The target is an NGF domain-containing protein from Panagrolaimidae.

Target sequence: MTSTQCAIVVLSFALAGFGFPSADYRSFGQQSKEKVDACDQVAAWEEVTEARNVNGDIVRVAQNQESGPQIFYTVRCNSVGEMPCRGIQASISSRCETRLNAMAAIVEDETRSNGLRWDMIMVPGQCVCAEFLNNTLSIS

Starting binder: MTEFEKQLKRMREKYPKYAKPPYINFMWLLALYLAENFPEKSEEEKDKIVKKAIKIAEKEVKRRQQ

Predicted complex (target, then binder):
């Protein structure tokens, strides 16, 4: 029996496990005016060897040289530090921030029969504009 | 060689298109799922599961690309 339950479980893994580029690469802004992103970002397929999981624990991401590594689609802000967002009034404090997303991964676990378990690890997943809307930051 | 390693290697060899982005983590998850839940099934039975899972994954990948 390759039951509906197997399909549901696999679909759940697929939905959780796809580090996948969002948005197509087409230029959507050409019909009315040129679009620019508020933040510059860089996307890459990366090997990850160690990460923090959603519970805050450091886990070792499983590697298998014979069968190939696990790789993840990562998205980070293109700059070091806190660059301001484009298109925000200069009087409003803002910055582009790399945010972590949870992605499914196979991690080491000595308590399991195969030495492995799946987990949700935190991986750079987007670059977003953050505005600071209170008095905790001052513009000099 | 663990059952997971056997399944991952077999799937990489038999389904090489899906041993690449964007399917790599999907294939790892599927290999572990088979190894933990169905180690006793024949390879033919496991292939039926893999083929069904691949169809689902392809539909999801196509949906996200649009």
């Amino acid at each position: 029996m390759t039951s509906t339950q197997c399909a549901i479980v696999v679909l759940s893994f697929a939905l959780a496990g796809f580090g996948f580029p969002s948005a197509d690469y087409r230029s959507f802004g050409q019909q009315s005016k040129e679009k620019v992103d508020a933040c510059d970002q860089v996307a890459a397929w990366e090997e990850v060897t160690e990460a923090r999981n959603v519970n805050g624990d450091i886990v070792r991401v499983a590697q298998n040289q014979e069968s190939g590594p696990q790789i993840f689609y990562t998205v980070r802000c293109n700059s070091v530090g806190e660059m301001p967002c484009r298109g925000i009034q200069a009087s409003i404090s803002s910055r582009c921030e790399t945010r972590l997303n949870a992605m499914a991964a196979i991690v080491e676990d000595e308590t399991r029969s195969n030495g492995l378990r799946w987990d949700m690890i935190m991986v750079p997943g987007q670059c977003v504009c953050a505005e600071f809307l209170n008095n905790t930051l001052s513009i000099s | 060689m663990t059952e997971f390693e056997k399944q991952l290697k077999r799937m990489r060899e038999k389904y090489p298109k899906y041993a690449k982005p964007p399917y790599i983590n999907f294939m790892w998850l599927l290999a572990l799922y088979l190894a933990e839940n169905f180690p006793e099934k024949s390879e033919e039975e496991k292939d039926k599961i893999v083929k069904k899972a691949i169809k689902i994954a392809e539909k999801e990948v196509k949906r996200r690309q649009q």

All structures and binding outcomes described here come from computation, not measurement.

The first candidate combines p.Glu5Arg and p.Ile49Ser. In the starting binder, Glu5 in helix 1 grazes target Asn64, and Ile49 in helix 3 grazes target Thr2. The variant is thought to leave the binder less able to bind. It cannot be placed on the target with confidence, so the contacts offer no explanation, and the starting binder remains the working design.

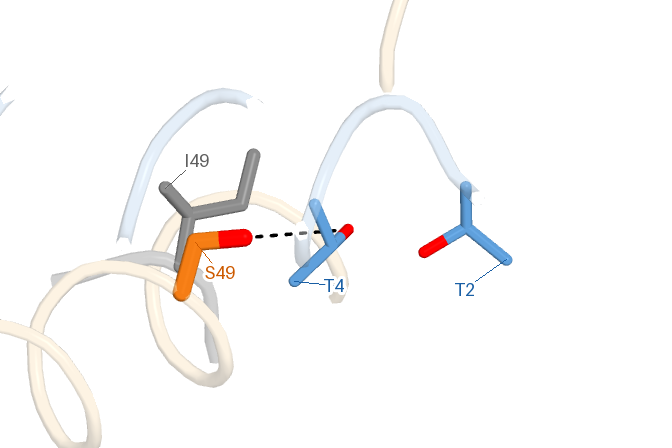
The p.Ile49Ser edit near target Thr2 and Thr4; in close-ups, old side chains are gray, new ones orange and target residues blue. In every panel, a dashed line is a polar contact in that particular model; some don't hold up in repeat predictions, and the text doesn't count them.

The next candidate carries p.Phe4Ile and p.Tyr33Phe. Phe4 rests against target Asn114 and Leu116, with a backbone hydrogen bond to Asn114, while Tyr33 in helix 2 meets target Val9. Binding probably improves, and both edits enter the working design. The binder settles differently: Ile4 keeps its neighbours without the hydrogen bond, and Phe33 lies against target Ala7, Val10 and Leu11. A ring without a hydroxyl may suit this nonpolar stretch, though either edit could be responsible.

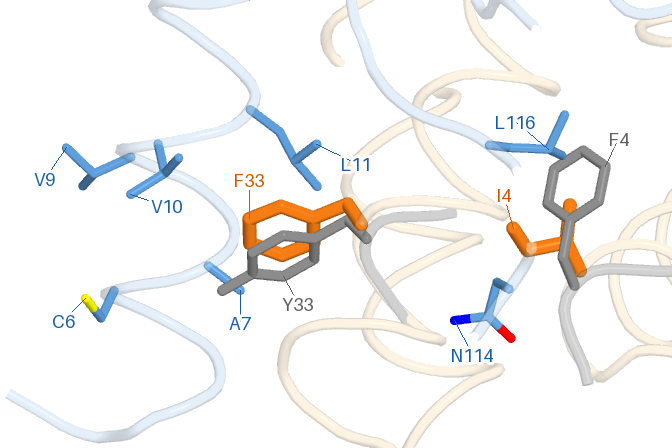
The p.Tyr33Phe and p.Phe4Ile edits with target Ala7, Val9, Val10, Leu11, Asn114 and Leu116.

Another candidate joins p.Ile4Phe, p.Glu40Asp and p.Lys62Glu. Ile4 touches target Asn114 and Leu116; the other two residues have no lasting partner on the target. With these edits, binding is expected to go down, and none is kept. Phe4 meets the same residues as isoleucine, and Asp40 and Glu62 stay clear of the target, leaving the loss unexplained.

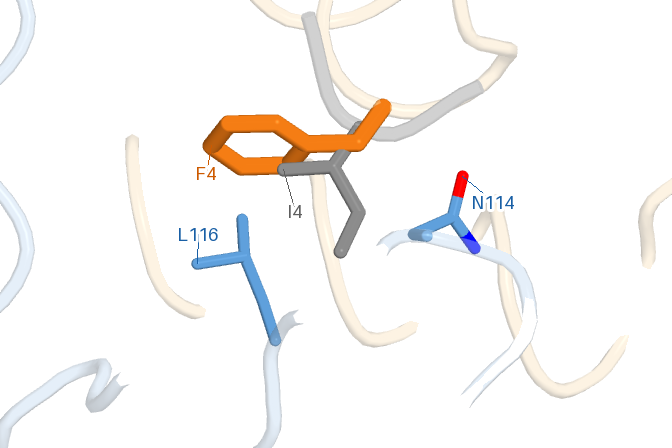
The p.Ile4Phe edit beside target Asn114 and Leu116.

The p.Ile4Phe edit is then paired with p.Thr2Ser and p.Lys46Leu. Of the three old residues, only Ile4 holds the target, at Asn114 and Leu116. Evaluated computationally, the combination hurts binding and is dropped. Phe4 regains its backbone hydrogen bond, Ser2 brushes target Asn114, and Leu46 makes no steady contact. Binder Asn25 trades contacts with target Gln70 and Ile71 for a bond to Ala104. Phenylalanine at position 4, common to this candidate and the previous one, is a plausible cause.

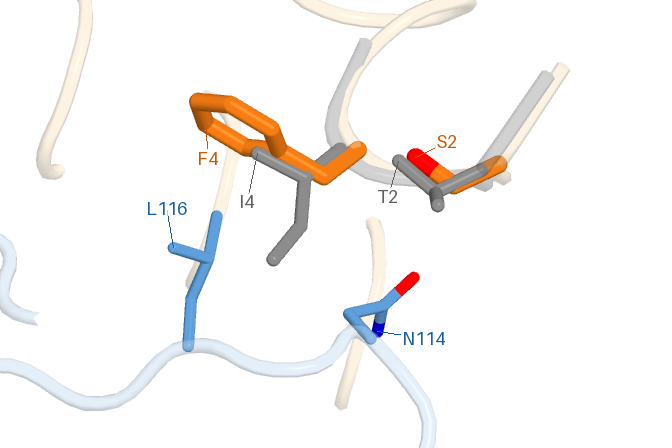
The p.Ile4Phe and p.Thr2Ser edits with target Asn114 and Leu116.

Next come p.Lys9Gln, p.Phe26Tyr and p.Ala57Glu. Phe26 in helix 2 lies against target Leu15 and Phe18, while Lys9 and Ala57 skim target Ser67 and Leu15, respectively. According to the prediction, this variant binds worse than the working design, which stands. Tyr26 hydrogen-bonds to target Ser12 and leaves Phe18; Gln9 and Glu57 make only glancing contact. Added polarity, especially the charge at position 57, may sit poorly beside this oily segment.

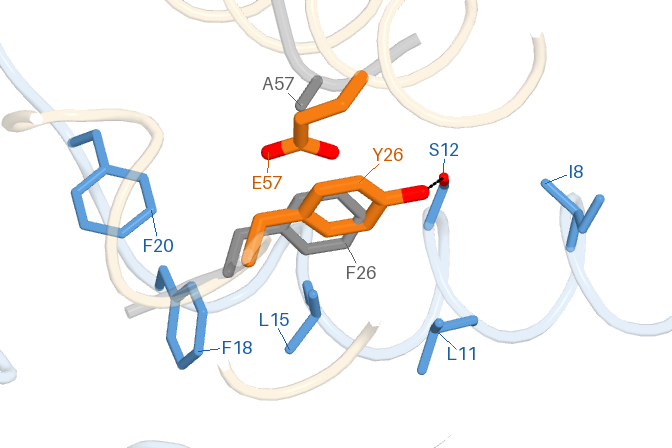
The p.Phe26Tyr and p.Ala57Glu edits with target Leu11, Ser12, Leu15 and Phe18.

The following candidate brings p.Asn25Trp, p.Leu29Phe and p.Arg64Leu. Asn25, in the loop before helix 2, touches target Phe18, Gln70 and Phe72 and hydrogen-bonds to the Ile71 backbone. Leu29 meets target Phe18, Ile106 and Trp118. Arg64 in helix 3 bonds to the backbone of target Leu15 and Phe18 and leans on Phe20. The computed consequence for complex formation is a loss, so the edits are discarded. In an altered pose, Trp25 moves to the target loop around Gln63 and Ser67, Phe29 loses Phe18, and Leu64 retains only Phe20. The larger rings may not fit the original sites.

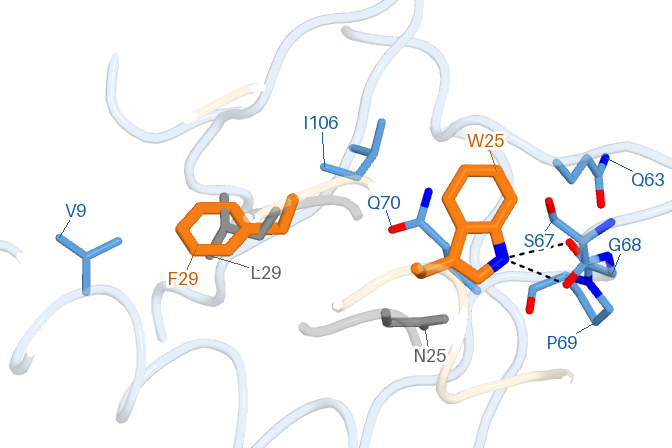
The p.Asn25Trp and p.Leu29Phe edits with target Gln63, Ser67, Gln70 and Ile106, the old binder overlaid on the new pose.

A further candidate couples p.Leu8Phe with p.Arg64Gln. Leu8 in helix 1 touches target Ser67, and Arg64 holds the target stretch from Leu15 to Phe20. This variant is thought to be far less able to bind and is set aside. No reliable arrangement of the complex emerges, so the damage cannot be traced to either edit.

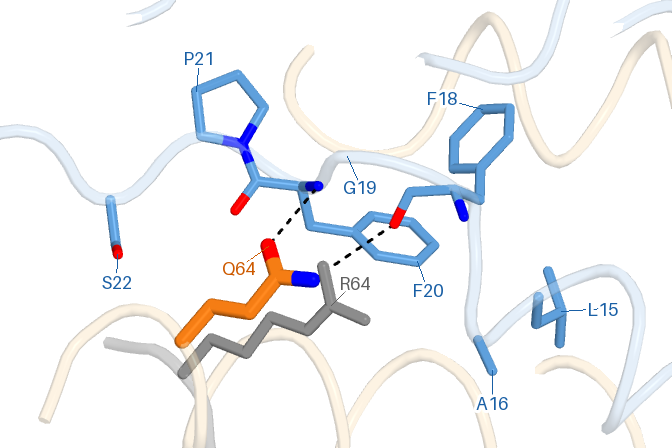
The p.Arg64Gln edit near target Leu15, Phe18 and Phe20.

The edits p.Ile24Gly and p.Lys46Leu follow. Loop residue Ile24 only skims target Ser67, Gly68, Pro69 and Ile71, and Lys46 has no steady contact. Binding probably strengthens, and the working design takes both edits. Gly24 itself touches little and Leu46 stays off the target, but the binder repositions. Its Asn25 gains hydrogen bonds to target Gln70 and the backbone of Gly19 and Ala104, while losing the one to Ile71. A small, flexible glycine may let this neighbouring asparagine seat better.

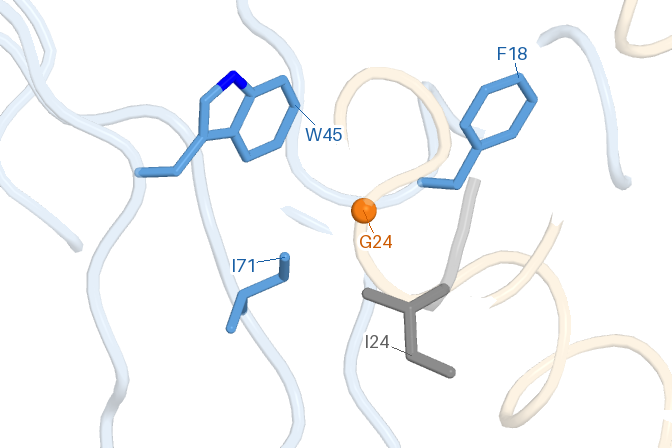
The p.Ile24Gly edit with target Phe18, Trp45 and Ile71, the old binder overlaid on the new pose.

The next pair is p.Asn25Gln and p.Lys52Pro. Asn25 now hydrogen-bonds with target Phe18, Gly19, Gln70 and Ala104 and touches Phe72; Lys52 in helix 3 does not engage the target. If both are applied, binding is predicted to fall sharply, and neither is retained. Gln25 keeps only Phe72 and the bond to Ala104, while Pro52 makes no contact. The longer amide may overshoot its partners, and proline may separately disrupt the helix.

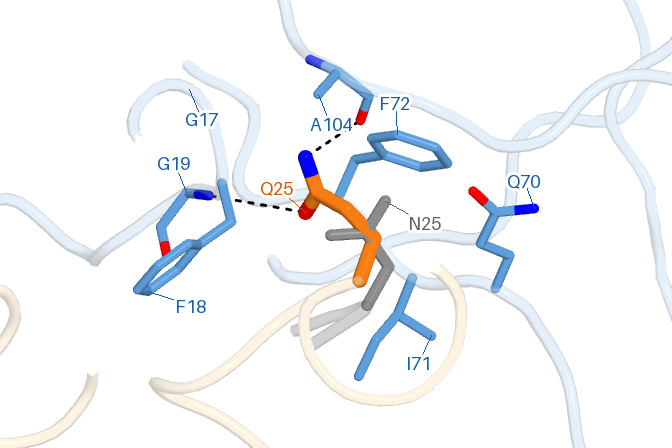
The p.Asn25Gln edit with target Phe18, Gly19, Gln70, Phe72 and Ala104.

Another candidate carries p.Thr2Ser, p.Leu32Phe and p.Glu58Lys. Only Leu32, in helix 2, has steady partners: target Ile106, Leu116, Arg117 and Trp118. In the modelled complex these edits help binding, and all three join the working design. Phe32 occupies the same site, Ser2 and Lys58 remain free, and binder Glu36 gains a salt bridge to target Arg112 and a hydrogen bond to Asn114. The broader ring probably covers this largely hydrophobic strand surface more fully, although its effect is not isolated.

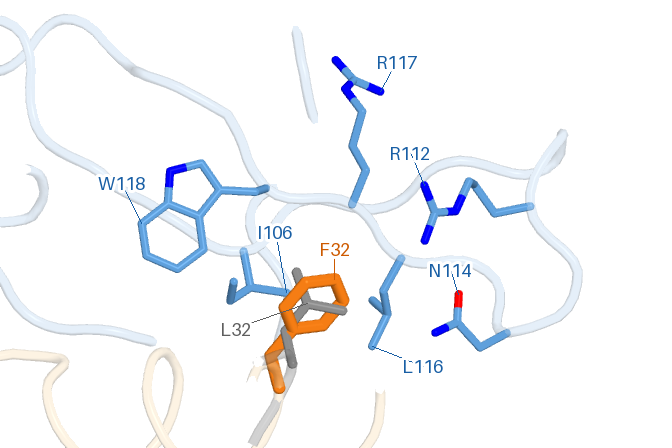
The p.Leu32Phe edit with target Ile106, Leu116, Arg117 and Trp118.

Now p.Phe26Tyr is combined with p.Ala35Val. Phe26 lies against target Phe18, and Ala35 has no lasting contact. By prediction, the variant binds much like the working design, which is kept. The binder moves, Tyr26 meets target Leu11, Ala14 and Phe18, and Val35 brushes Asn114. Tyrosine thus seems tolerable here, suggesting that its earlier loss depended on the accompanying edits or the surrounding design.

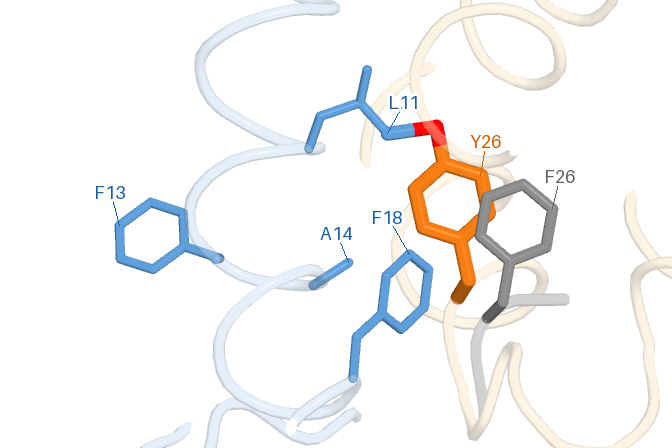
The p.Phe26Tyr edit with target Leu11, Ala14 and Phe18.

Two arginines change in p.Arg12Lys and p.Arg64Val. Arg12 in helix 1 forms a salt bridge with target Glu66 and a hydrogen bond with Ser67. Arg64 bonds to the backbone of target Gly17 and Phe20 and rests on Phe20. The expected consequence for complex formation is little difference, and the working design is unchanged. Lys12 bonds to the Glu66 backbone, and Val64 touches target Phe20 and Pro21. Neither arginine appears essential, perhaps because exposed polar contacts compete with water.

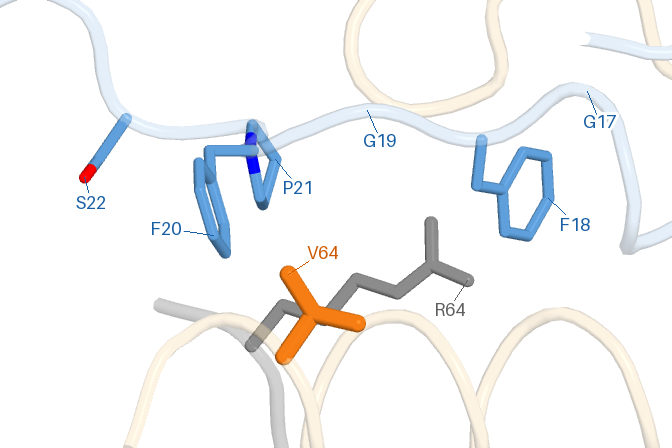
The p.Arg64Val edit with target Gly17, Phe20 and Pro21.

The next candidate has p.Trp28His and p.Ile49Phe. Trp28 in helix 2 spreads across target Ala62, Gln63, Asn64, Ser67, Gln70 and Ile106, whereas Ile49 has no steady partner. These edits are thought to leave the binder less able to bind, and are rejected. His28 keeps Gln70 and bonds to the target Gly68 backbone, while Phe49 reaches target Cys6. The small, polar ring likely leaves much of the tryptophan site empty.

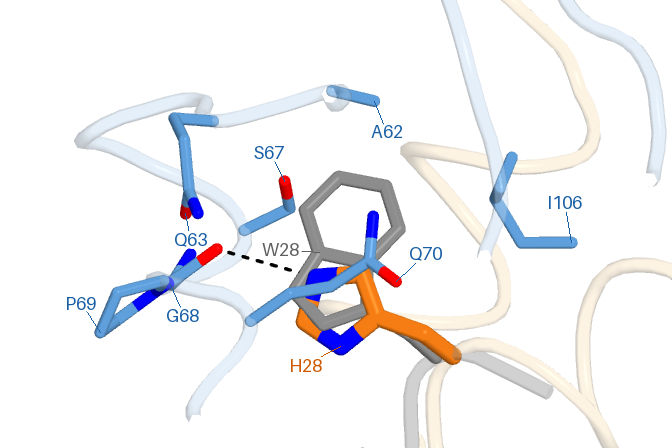
The p.Trp28His edit with target Ala62, Gln63, Gly68, Gln70 and Ile106.

Then p.Asn25Ala is tried with p.Ile49Met. In the current pose, Asn25 hydrogen-bonds to target Gln70 and the backbone of Ile71 and Ala104, and touches Phe72; Ile49 is free. Binding probably deteriorates greatly, so the working design stays. Ala25 preserves the packing and the backbone pairing with Ile71 but loses the bonds to Gln70 and Ala104. Met49 makes no contact. Together with the tryptophan and glutamine candidates, this suggests a site fitted to a short amide.

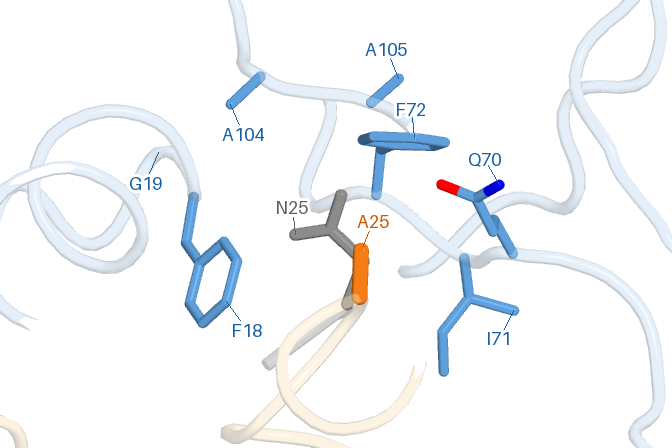
The p.Asn25Ala edit with target Gln70, Ile71, Phe72 and Ala104.

A further pair is p.Tyr23Phe and p.Glu60Ala. Loop residue Tyr23 grazes target Phe18, and Glu60 in helix 3 rests against it. With both applied, binding is expected to stay roughly flat, and they are not adopted. Phe23 still grazes Phe18, while Ala60 no longer reaches the target. Neither the hydroxyl nor the glutamate seems to contribute much.

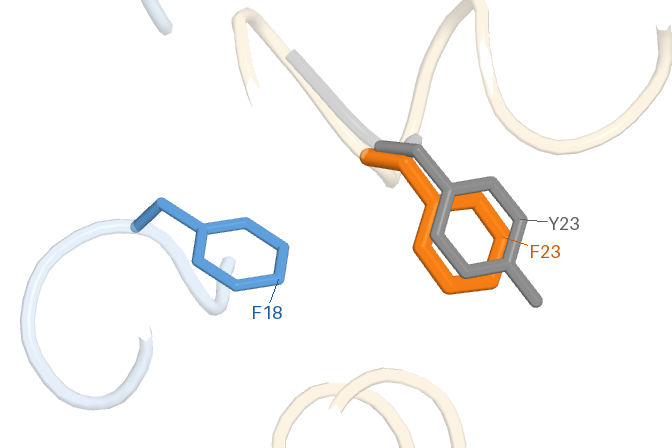
The p.Tyr23Phe edit beside target Phe18.

The edits p.Ile4Phe and p.Gly24Ile restore two starting residues. Ile4 touches target Leu116, and Gly24 lies lightly against target Phe18, Trp45 and Ile71. Evaluated computationally, the pair hurts binding badly and is dropped. Phe4 keeps Leu116 and Ile24 presses against Ile71, but binder Pro21 loses target Ile71 and Asn25 loses its packing against Gln70. A branched side chain may crowd the loop, although phenylalanine at position 4 has also accompanied earlier losses.

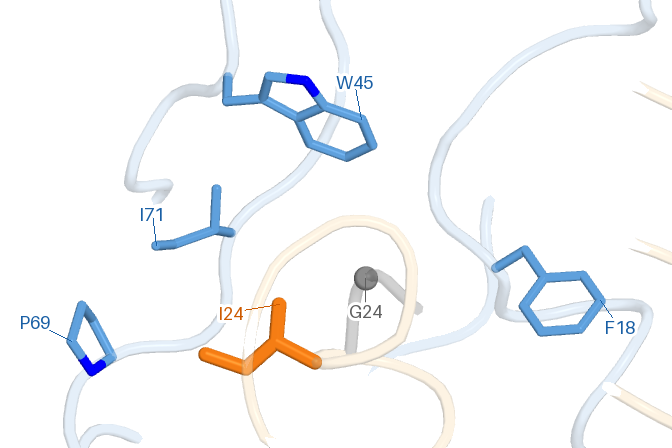
The p.Gly24Ile edit with target Phe18, Trp45, Pro69 and Ile71.

Another candidate unites p.Tyr23Phe and p.Trp28Tyr. Tyr23 skims target Phe18, and Trp28 spans the target loop from Ala62 to Gln70, along with Ile106. According to the prediction, it binds worse than the working design, which is retained. Phe23 remains peripheral, while Tyr28 holds Ala62, Gln70 and Ile106 but gives up Gln63, Asn64 and Ser67. Since p.Tyr23Phe appeared harmless before, the smaller ring at position 28 is the likelier cause.

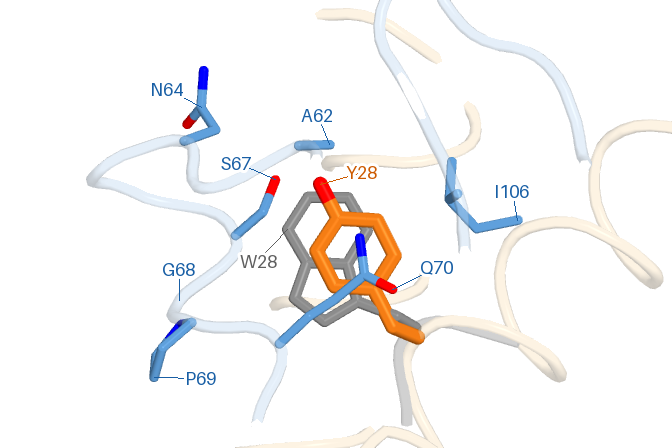
The p.Trp28Tyr edit with target Ala62, Asn64, Ser67, Gln70 and Ile106.

The edits p.Glu3Ala and p.Phe32Leu come next. Glu3 has no steady contact, and Phe32 covers target Ile106, Leu116, Arg117 and Trp118. The computed consequence for complex formation is a loss, and both are declined. The binder adjusts its position, Ala3 brushes target Asn114, and Leu32 loses Leu116. This mirrors the earlier gain with phenylalanine and supports the idea that the site rewards a broader side chain.

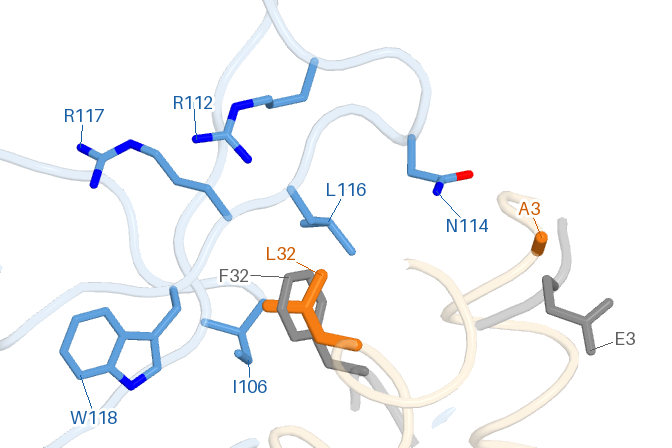
The p.Phe32Leu and p.Glu3Ala edits with target Ile106, Asn114, Leu116, Arg117 and Trp118.

The best design overall carries p.Thr2Ser, p.Phe4Ile, p.Ile24Gly, p.Leu32Phe, p.Tyr33Phe, p.Lys46Leu and p.Glu58Lys. It is predicted to bind far better than the starting binder, with a confidently modelled interface.

Final binder: MSEIEKQLKRMREKYPKYAKPPYGNFMWLLAFFLAENFPEKSEEELDKIVKKAIKIAKKEVKRRQQ

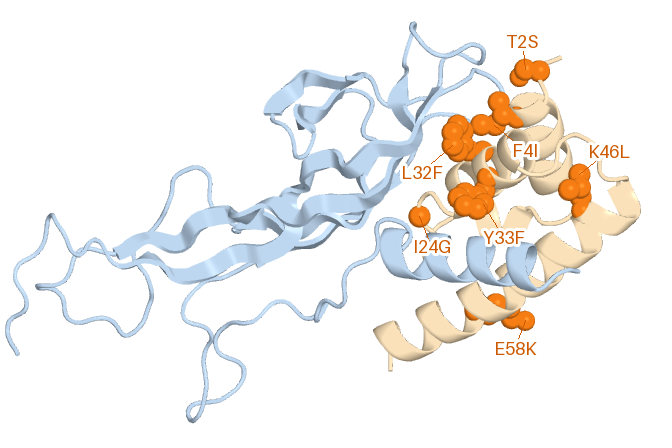
The whole final complex, with the target pale blue, the binder pale orange and side chains that differ from the start as orange spheres.

For this target, the predictions favor an interface carried by the binder's helix 2 and the loop before it. Position 25 calls for asparagine, bonding to target Gln70, Ile71 and Ala104, with glycine beside it at 24. Position 28 calls for tryptophan across the target loop from Ala62 to Gln70. Leu29 and Phe32 supply hydrophobic cover for target Ile106 and Trp118, and Phe32 and Ile4 for Leu116. At the edges, binder Glu36 pairs with target Arg112 and an aromatic residue at 26 meets target Phe18, while positions 12, 23, 60 and 64 tolerate some substitutions. Phe33 arrived with a predicted gain but has no steady contact in the final model.

The predictions disfavor replacing Asn25, shrinking the side chains at 28 or 32, restoring bulk at 4 or 24, and placing proline within helix 3. Because every candidate combines edits, these preferences remain inferences, firmest where several candidates agree.